Engineer: The target is UPF0235 protein LFW2832_01006 from Candidatus Micrarchaeota, possibly a single domain of it: MIILVSVVPDSKKFSISVKDNRLKIHLESPPENNKANVELITKLSKILGKKVQLISGHRSKHKKLAIDISEGEWNIFLKNI

The starting nanobody, numbered sequentially along its chain, is: QVQLQESGGGLVQAGDSLRLSCAASGRGYFIKEMGWFRQAPGKEREFVAGIGILTGETHYADFVKGRFTISRDNVKNTVYLQMNSLKPEDTAVYYCAAEVVSLFGDTDEPQRYWGQGTQVTVSS

Predicted complex (target, then binder):
């Protein structure tokens, strides 16, 4: 399933929130040397228990993710955060 | 923080059925799994059943397989334990448990929260 997210690197604390059915994710890591992207993939995979791949937006705050999750499971996740 | 409230315990006869409920409340976390443990007097707390909140996958301790069924309500943050063919050996305090991750701050390790427990007593 393709999921659109917005990220904010260099944040004081990690956090996830939902606005308009889109995730906004604050990452503690800096954007340099792929660190923020690695944190994004690692932490989101752990929270969901699902494989997460970055498809596009490697250098952008707006990213497309491929998540090995069904639409039903995704809707359950969104309603429970 | 997460709060868990059990209900549905009571006194029943051997062979009877009971349905336990556990409602979860709180904000700023995601519940990955919910389940049931039990503790009889003088014994260690032992796993009974668990269910994954996203997947609906269920797991059972060997001693309750076939008699108990765990389920979830996808609209509510509630799980149920249907207990059939109860035996005096099932007498225990039943605790709801949730494995959660924080959606804010340190999310590296899941945390486990417990309810207050509900007494189930099965007389012969």
């Amino acid at each position: 399933m393709i999921i659109l997210v917005s990220v904010v690197p260099d944040s004081k604390k990690f956090s996830i929130s939902v606005k308009d059915n889109r995730l906004k994710i604050h990452l503690e890591s800096p954007p340099e040397n792929n660190k923020a992207n690695v944190e994004l993939i690692t932490k989101l995979s752990k929270i969901l228990g699902k494989k997460v791949q970055l498809i596009s937006g490697h250098r952008s705050k707006h990213k497309k993710l491929a998540i090995d999750i069904s639409e039903g499971e995704w809707n359950i996740f969104l309603k429970n955060i | 923080q997460v709060q868990l409230q059990e209900s549905g315990g009571g006194l029943v006869q051997a062979g009877d059925s009971l349905r336990l409920s556990c409602a979860a409340s709180g904000r700023g976390y995601f519940i990955k799994e919910m389940g049931w443990f039990r503790q009889a007097p003088g014994k260690e707390r032992e796993f009974v059943a668990g269910i994954g909140i996203l997947t609906g996958e269920t797991h059972y301790a060997d001693f309750v397989k076939g008699r108990f069924t765990i389920s979830r309500d996808n609209v509510k943050n509630t799980v149920y334990l249907q207990m059939n063919s109860l035996k005096p050996e099932d007498t225990a305090v039943y605790y709801c448990a949730a494995e959660v991750v924080s959606l804010f701050g340190d999310t590296d390790e899941p945390q486990r929260y417990w309810g207050q427990g509900t007494q189930v007593t099965v007389s012969s």

Analyst: Every structure and every effect on binding described here is computed, not measured.

Engineer: Could G105->N and T107->Q, both in CDR3, cost the binder some of its grip?

Analyst: Yes, the predicted grip loosens. In the starting design, G105 makes a backbone hydrogen bond with target F14, and T107 rests against that residue. The mutant cannot be placed reliably, so crowding by the larger side chains is only a guess.

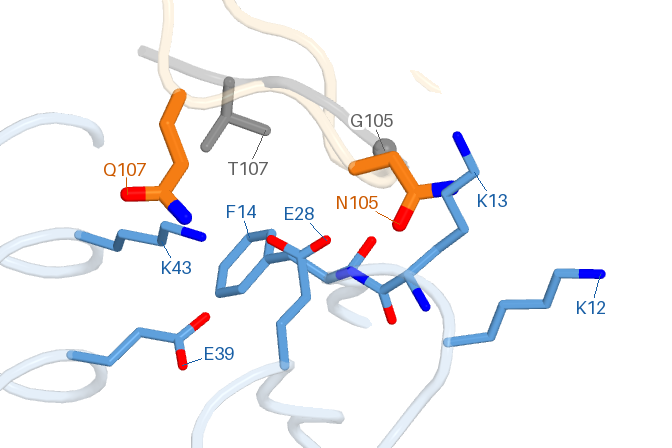
Binder G105->N and T107->Q are overlaid on the earlier pose near target F14 and K43, with old side chains gray, new ones orange and target residues blue. These views use one predicted model apiece and draw its polar contacts as dashes; the text goes by what most predictions agree on, which may be fewer bonds.

Engineer: After F30->L in CDR1 and I53->V in CDR2, does the nanobody bind more or less avidly?

Analyst: Less avidly, the prediction says. Binder F30 lies against target F77, N80 and I81, while I53 only grazes target I76. The new arrangement is uncertain, but leucine may cover that patch less fully than an aromatic ring.

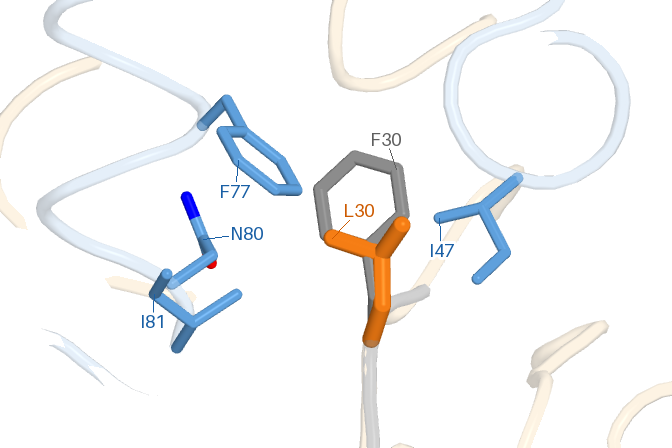
Binder F30->L is shown with target I47, F77, N80 and I81.

Engineer: Suppose F30->Y and, in CDR3, L103->I are present. Is this a poorer binder?

Analyst: Yes, a far poorer one is predicted. Binder L103 pairs its backbone with target I16 and nestles against target I16 and I81. No dependable structure emerges. A hydroxyl on a greasy patch could hurt, as could branching beside the paired backbone.

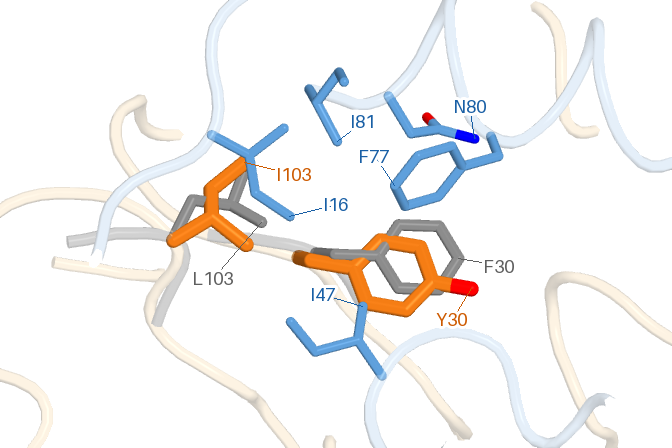
Binder F30->Y and L103->I appear with target I16, F77 and I81.

Engineer: Could V101->L and F104->R in CDR3 weaken the hold?

Analyst: Yes, the modelled hold weakens. Binder V101 touches target I47, and F104 lies on target K13 and S15. The mutant's contacts are unresolved, though arginine might be repelled by that lysine.

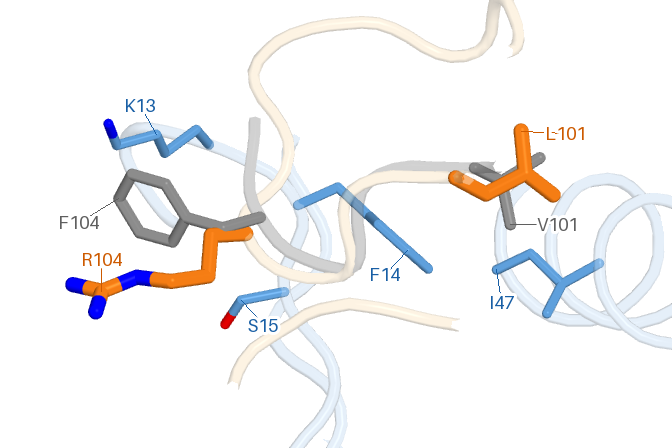
Binder V101->L and F104->R appear with target K13, S15 and I47.

Engineer: After T55->S in CDR2 and T107->V, is binding more or less avid?

Analyst: More avid, as computed, and this becomes the working design. Binder T107 meets only target F14, whereas valine also reaches target K43, K46 and I47. Trading a hydroxyl for a methyl probably suits those hydrophobic residues and the lysines' carbon stems. Binder position 55 stays marginal, brushing target E73 and leaving K50, but its share cannot be separated.

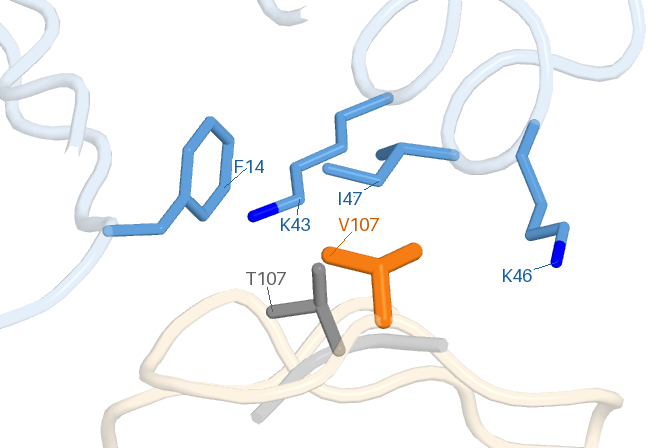
Binder T107->V is shown with target F14, K43, K46 and I47.

Engineer: Suppose F104->Y and G105->D are added. Does the binder get poorer?

Analyst: Yes, much poorer in the prediction. Tyrosine keeps the contact with target S15, but aspartate loses glycine's backbone bond to target F14. Binder L103 also leaves target I47, and V107 leaves target K46. Glycine may permit a loop shape that a side chain disturbs.

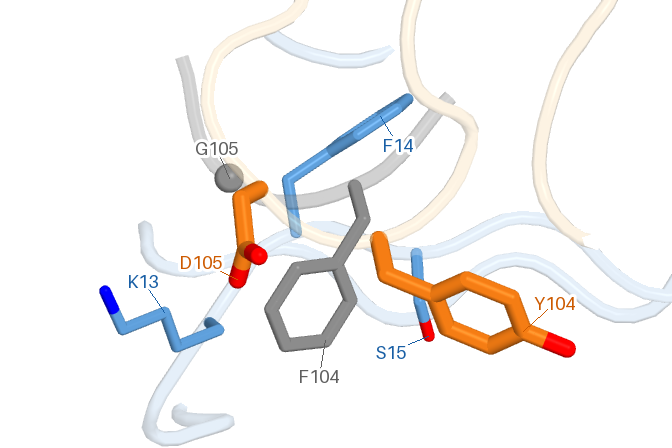
Binder F104->Y and G105->D appear with target K13, F14 and S15.

Engineer: Could F104->V and Q111->L, also in CDR3, cost some grip?

Analyst: No, the predicted grip stays about the same, and neither is kept. Valine still meets target S15 and adds K13, so the ring seems dispensable. Binder position 111 has no lasting contact either way.

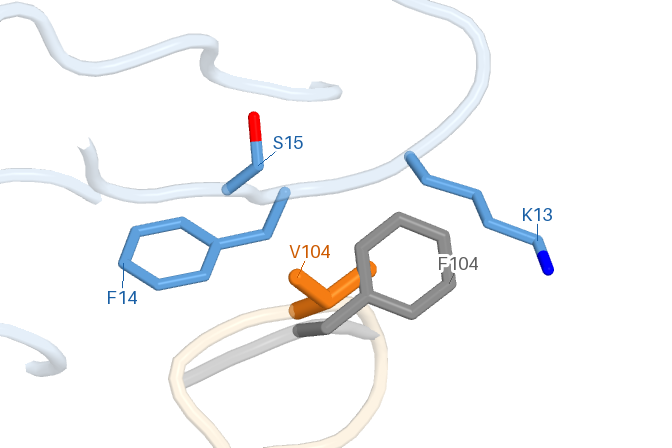
Binder F104->V is shown with target K13, F14 and S15.

Engineer: After V101->A and neighbouring S102->I, does it bind more or less avidly?

Analyst: Less avidly, by the computation. Binder position 101 still rests on target I47 and position 102 still skims it, so the contacts leave this unexplained. Alanine may simply bury less surface.

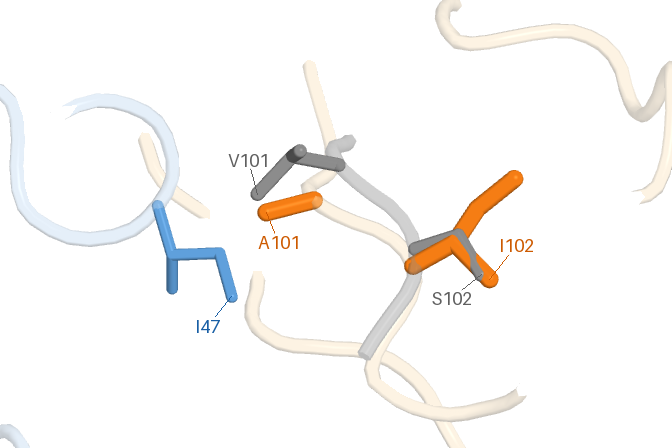
Binder V101->A and S102->I appear with target I47.

Engineer: Suppose F30->L comes with F104->S. Is that a poorer binder?

Analyst: Yes, it is expected to be far poorer. Leucine keeps target F77 and picks up I47 but gives up N80 and I81, while serine retains target S15. Binder V101 and L103 both lose target I47, and a new salt bridge from binder D108 to target K46 does not make up the difference. The ring at binder position 30 may help seat the whole hydrophobic cluster.

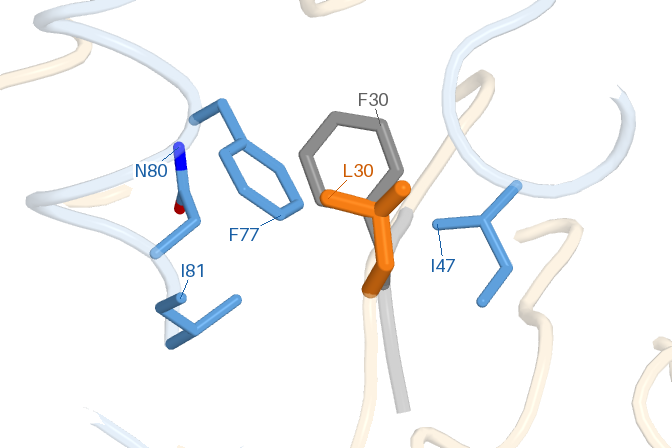
Binder F30->L is shown with target I47, F77, N80 and I81.

Engineer: Could F104->W and V107->W loosen the grip?

Analyst: Yes, the computed grip loosens. Binder W104 stays on target S15, but W107 keeps only target K43 and K46, losing F14 and I47. Tryptophan is probably too bulky for valine's niche.

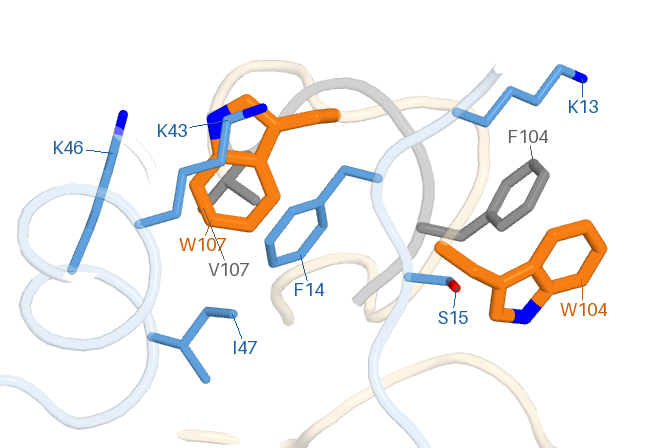
Binder F104->W and V107->W appear with target F14, S15, K43, K46 and I47.

Engineer: After V101->L and V107->T, is binding more or less avid?

Analyst: Far less avid, as modelled. Threonine falls back to target F14 alone, dropping K43, K46 and I47, which fits a preference for a nonpolar side chain. Leucine still touches target I47, so its contacts reveal no cost of its own.

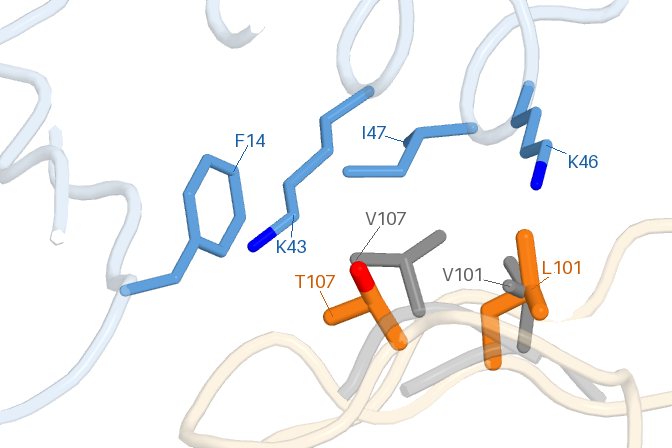
Binder V101->L and V107->T appear with target F14, K43, K46 and I47.

Engineer: Suppose the mutant carries L54->I in CDR2 and F104->L. Does it bind more poorly?

Analyst: Yes, the predicted loss is large. Binder position 54 trades target I76 for L48 while keeping E73 and F77, and position 104 stays on target S15. Isoleucine's branching may fit this helical surface badly, but so modest a shift hardly explains the size of the loss.

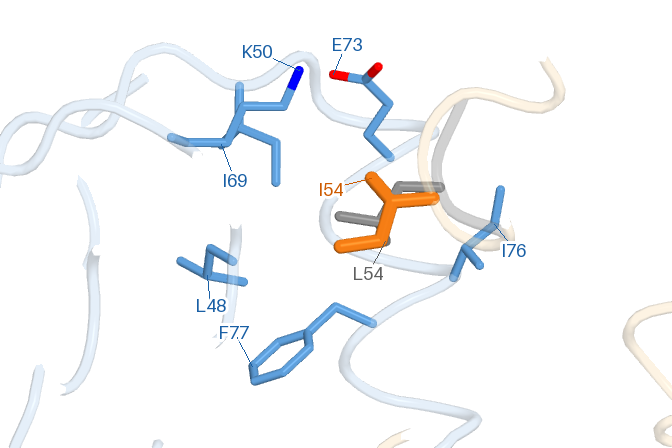
Binder L54->I is shown with target L48, E73, I76 and F77.

Engineer: Could E99->S in CDR3, together with F104->V, cost some grip?

Analyst: No, the predicted grip tightens, and both join the working design. The contacts do not say why: binder position 99 has no stable contact before or after, and V104 only skims target K13, F14 and S15, where phenylalanine sits firmly on S15. Since F104->V is neutral alongside Q111->L, E99->S may be helping indirectly, perhaps through loop shape.

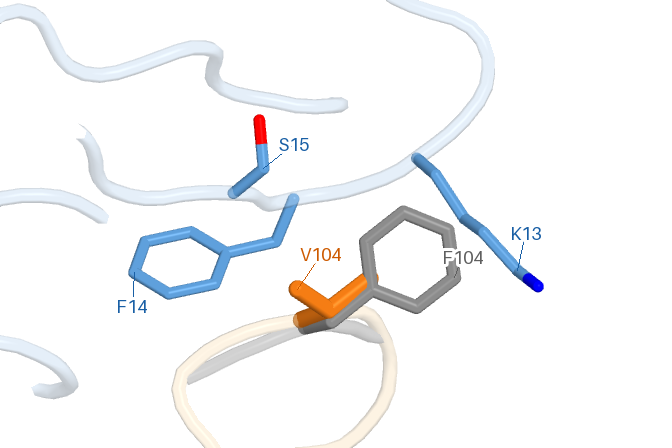
Binder F104->V appears with target K13, F14 and S15.

Engineer: After K32->P in CDR1 and V107->T, does it bind more or less avidly?

Analyst: Less avidly, the prediction suggests. Proline has no donor to replace lysine's hydrogen bond to the backbone of target K46. Threonine holds target F14 and I47 but loses K43 and K46. Both plausibly weaken the hold on that helix.

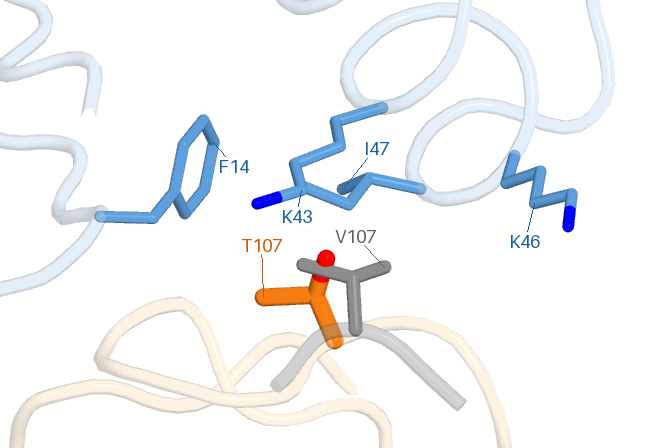
Binder V107->T is shown with target F14, K43, K46 and I47.

Engineer: Suppose G52->S in CDR2 and V101->I are present. Is the binder poorer?

Analyst: No, it is predicted to be better, and both enter the working design. Isoleucine keeps target I47 and adds K46, probably because it extends valine's branched shape by one carbon. Binder K32 gains a hydrogen bond to the backbone of target I47, although L54 leaves target I76. Binder position 52 makes no persistent contact, so any effect there is likely indirect.

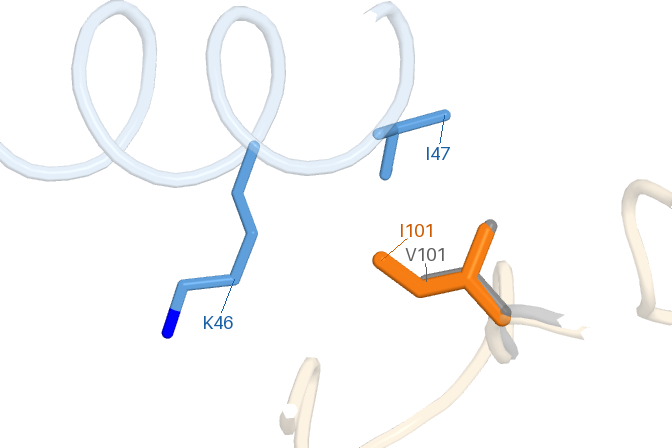
Binder V101->I is shown with target K46 and I47.

Engineer: Could I101->F and S102->Y weaken the hold?

Analyst: Yes, the modelled hold slackens. Phenylalanine still meets target K46 and I47, while tyrosine loses serine's faint touch on I47. Binder K32 loses both bonds to the target backbone, and L103 slips off target I47. The added bulk may push these neighbours away.

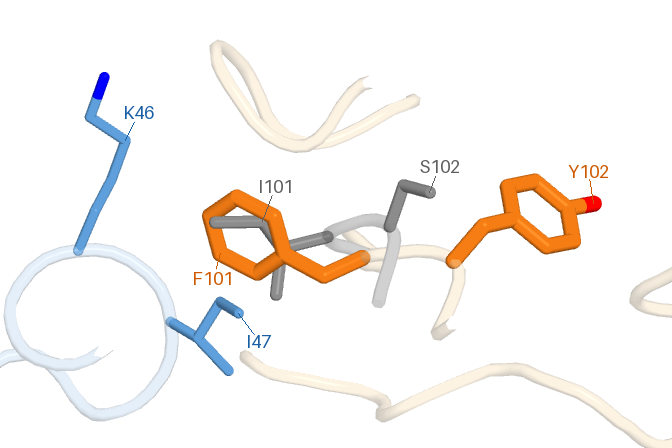
Binder I101->F and S102->Y appear with target K46 and I47.

Engineer: After L103->P and G105->A, is binding more or less avid?

Analyst: Much less avid, as computed. In the working design, these positions bond backbone to backbone with target I16 and F14. The mutant has no trustworthy placement, but proline lacks an amide hydrogen and alanine restricts the backbone more than glycine, so either could spoil the pairing.

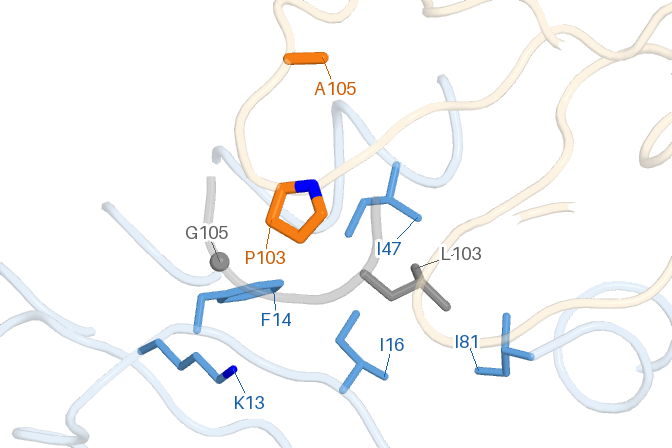
Binder L103->P and G105->A are overlaid on the earlier pose near target F14, I16, I47 and I81.

Engineer: Suppose Y29->F in CDR1 accompanies V107->L. Is that a poorer binder?

Analyst: Yes, a poorer one is expected. Binder position 29 remains peripheral, grazing target N80 and now I81. Leucine keeps target F14, K43 and I47 and the hydrogen bond to K46, but no longer nestles against that lysine. The more compact valine may fit better.

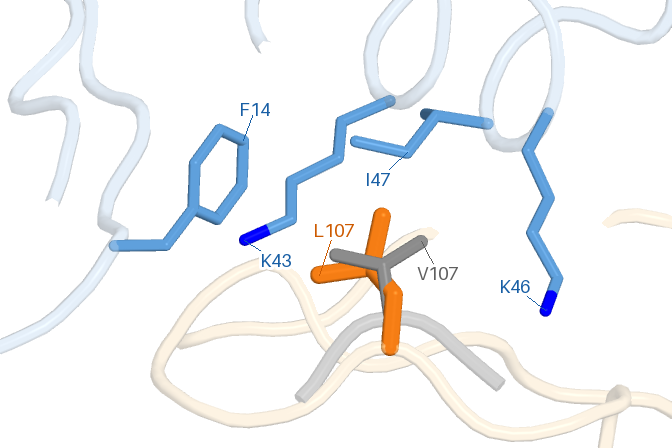
Binder V107->L is shown with target F14, K43, K46 and I47.

Engineer: Could V107->E and E109->Y in CDR3 cost some grip?

Analyst: Yes, the predicted grip loosens. Glutamate loses all of valine's contacts, and tyrosine loses a glancing one with target K46. Binder D108 gains a salt bridge to that lysine, but charge pairing seems a poor substitute for the lost hydrophobic fit.

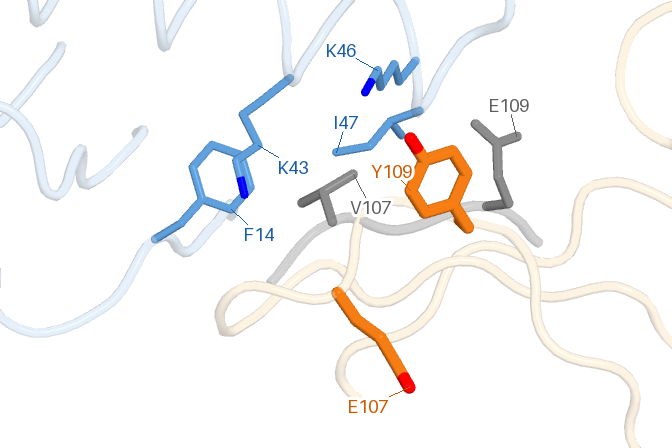
Binder V107->E and E109->Y appear with target F14, K43, K46 and I47.

Engineer: Which design comes out best overall?

Analyst: The one carrying G52->S, T55->S, E99->S, V101->I, F104->V and T107->V. It is predicted to bind far better than the start, with moderate confidence in its interface: QVQLQESGGGLVQAGDSLRLSCAASGRGYFIKEMGWFRQAPGKEREFVAGISILSGETHYADFVKGRFTISRDNVKNTVYLQMNSLKPEDTAVYYCAASVISLVGDVDEPQRYWGQGTQVTVSS

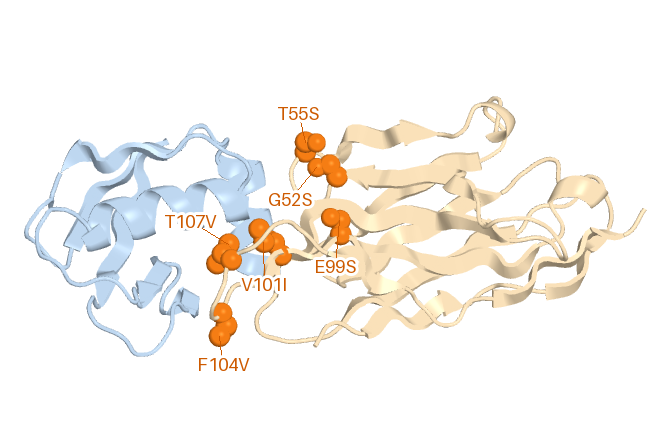
The final complex shows the target in pale blue and the binder in pale orange, with side chains that differ from the start as orange spheres.

Engineer: What does this target want from a binder?

Analyst: The replacements come in pairs, so preferences at single positions are inferences. The predictions favor compact, branched, nonpolar side chains around target F14, K43, K46 and I47: valine at binder position 107 and isoleucine at 101. They favor keeping binder L103 and G105 for backbone pairing with target I16 and F14, binder F30 and L54 against target F77, and binder K32 as a donor to the backbone of target K46 and I47. Binder position 104 needs no ring.

They disfavor polar or larger residues at binder position 107; alanine, leucine or phenylalanine at 101; a side chain at 105; and proline at 32 or 103. Even conservative replacements at 30, 54 and 103 appear only in mutants with weaker predicted binding.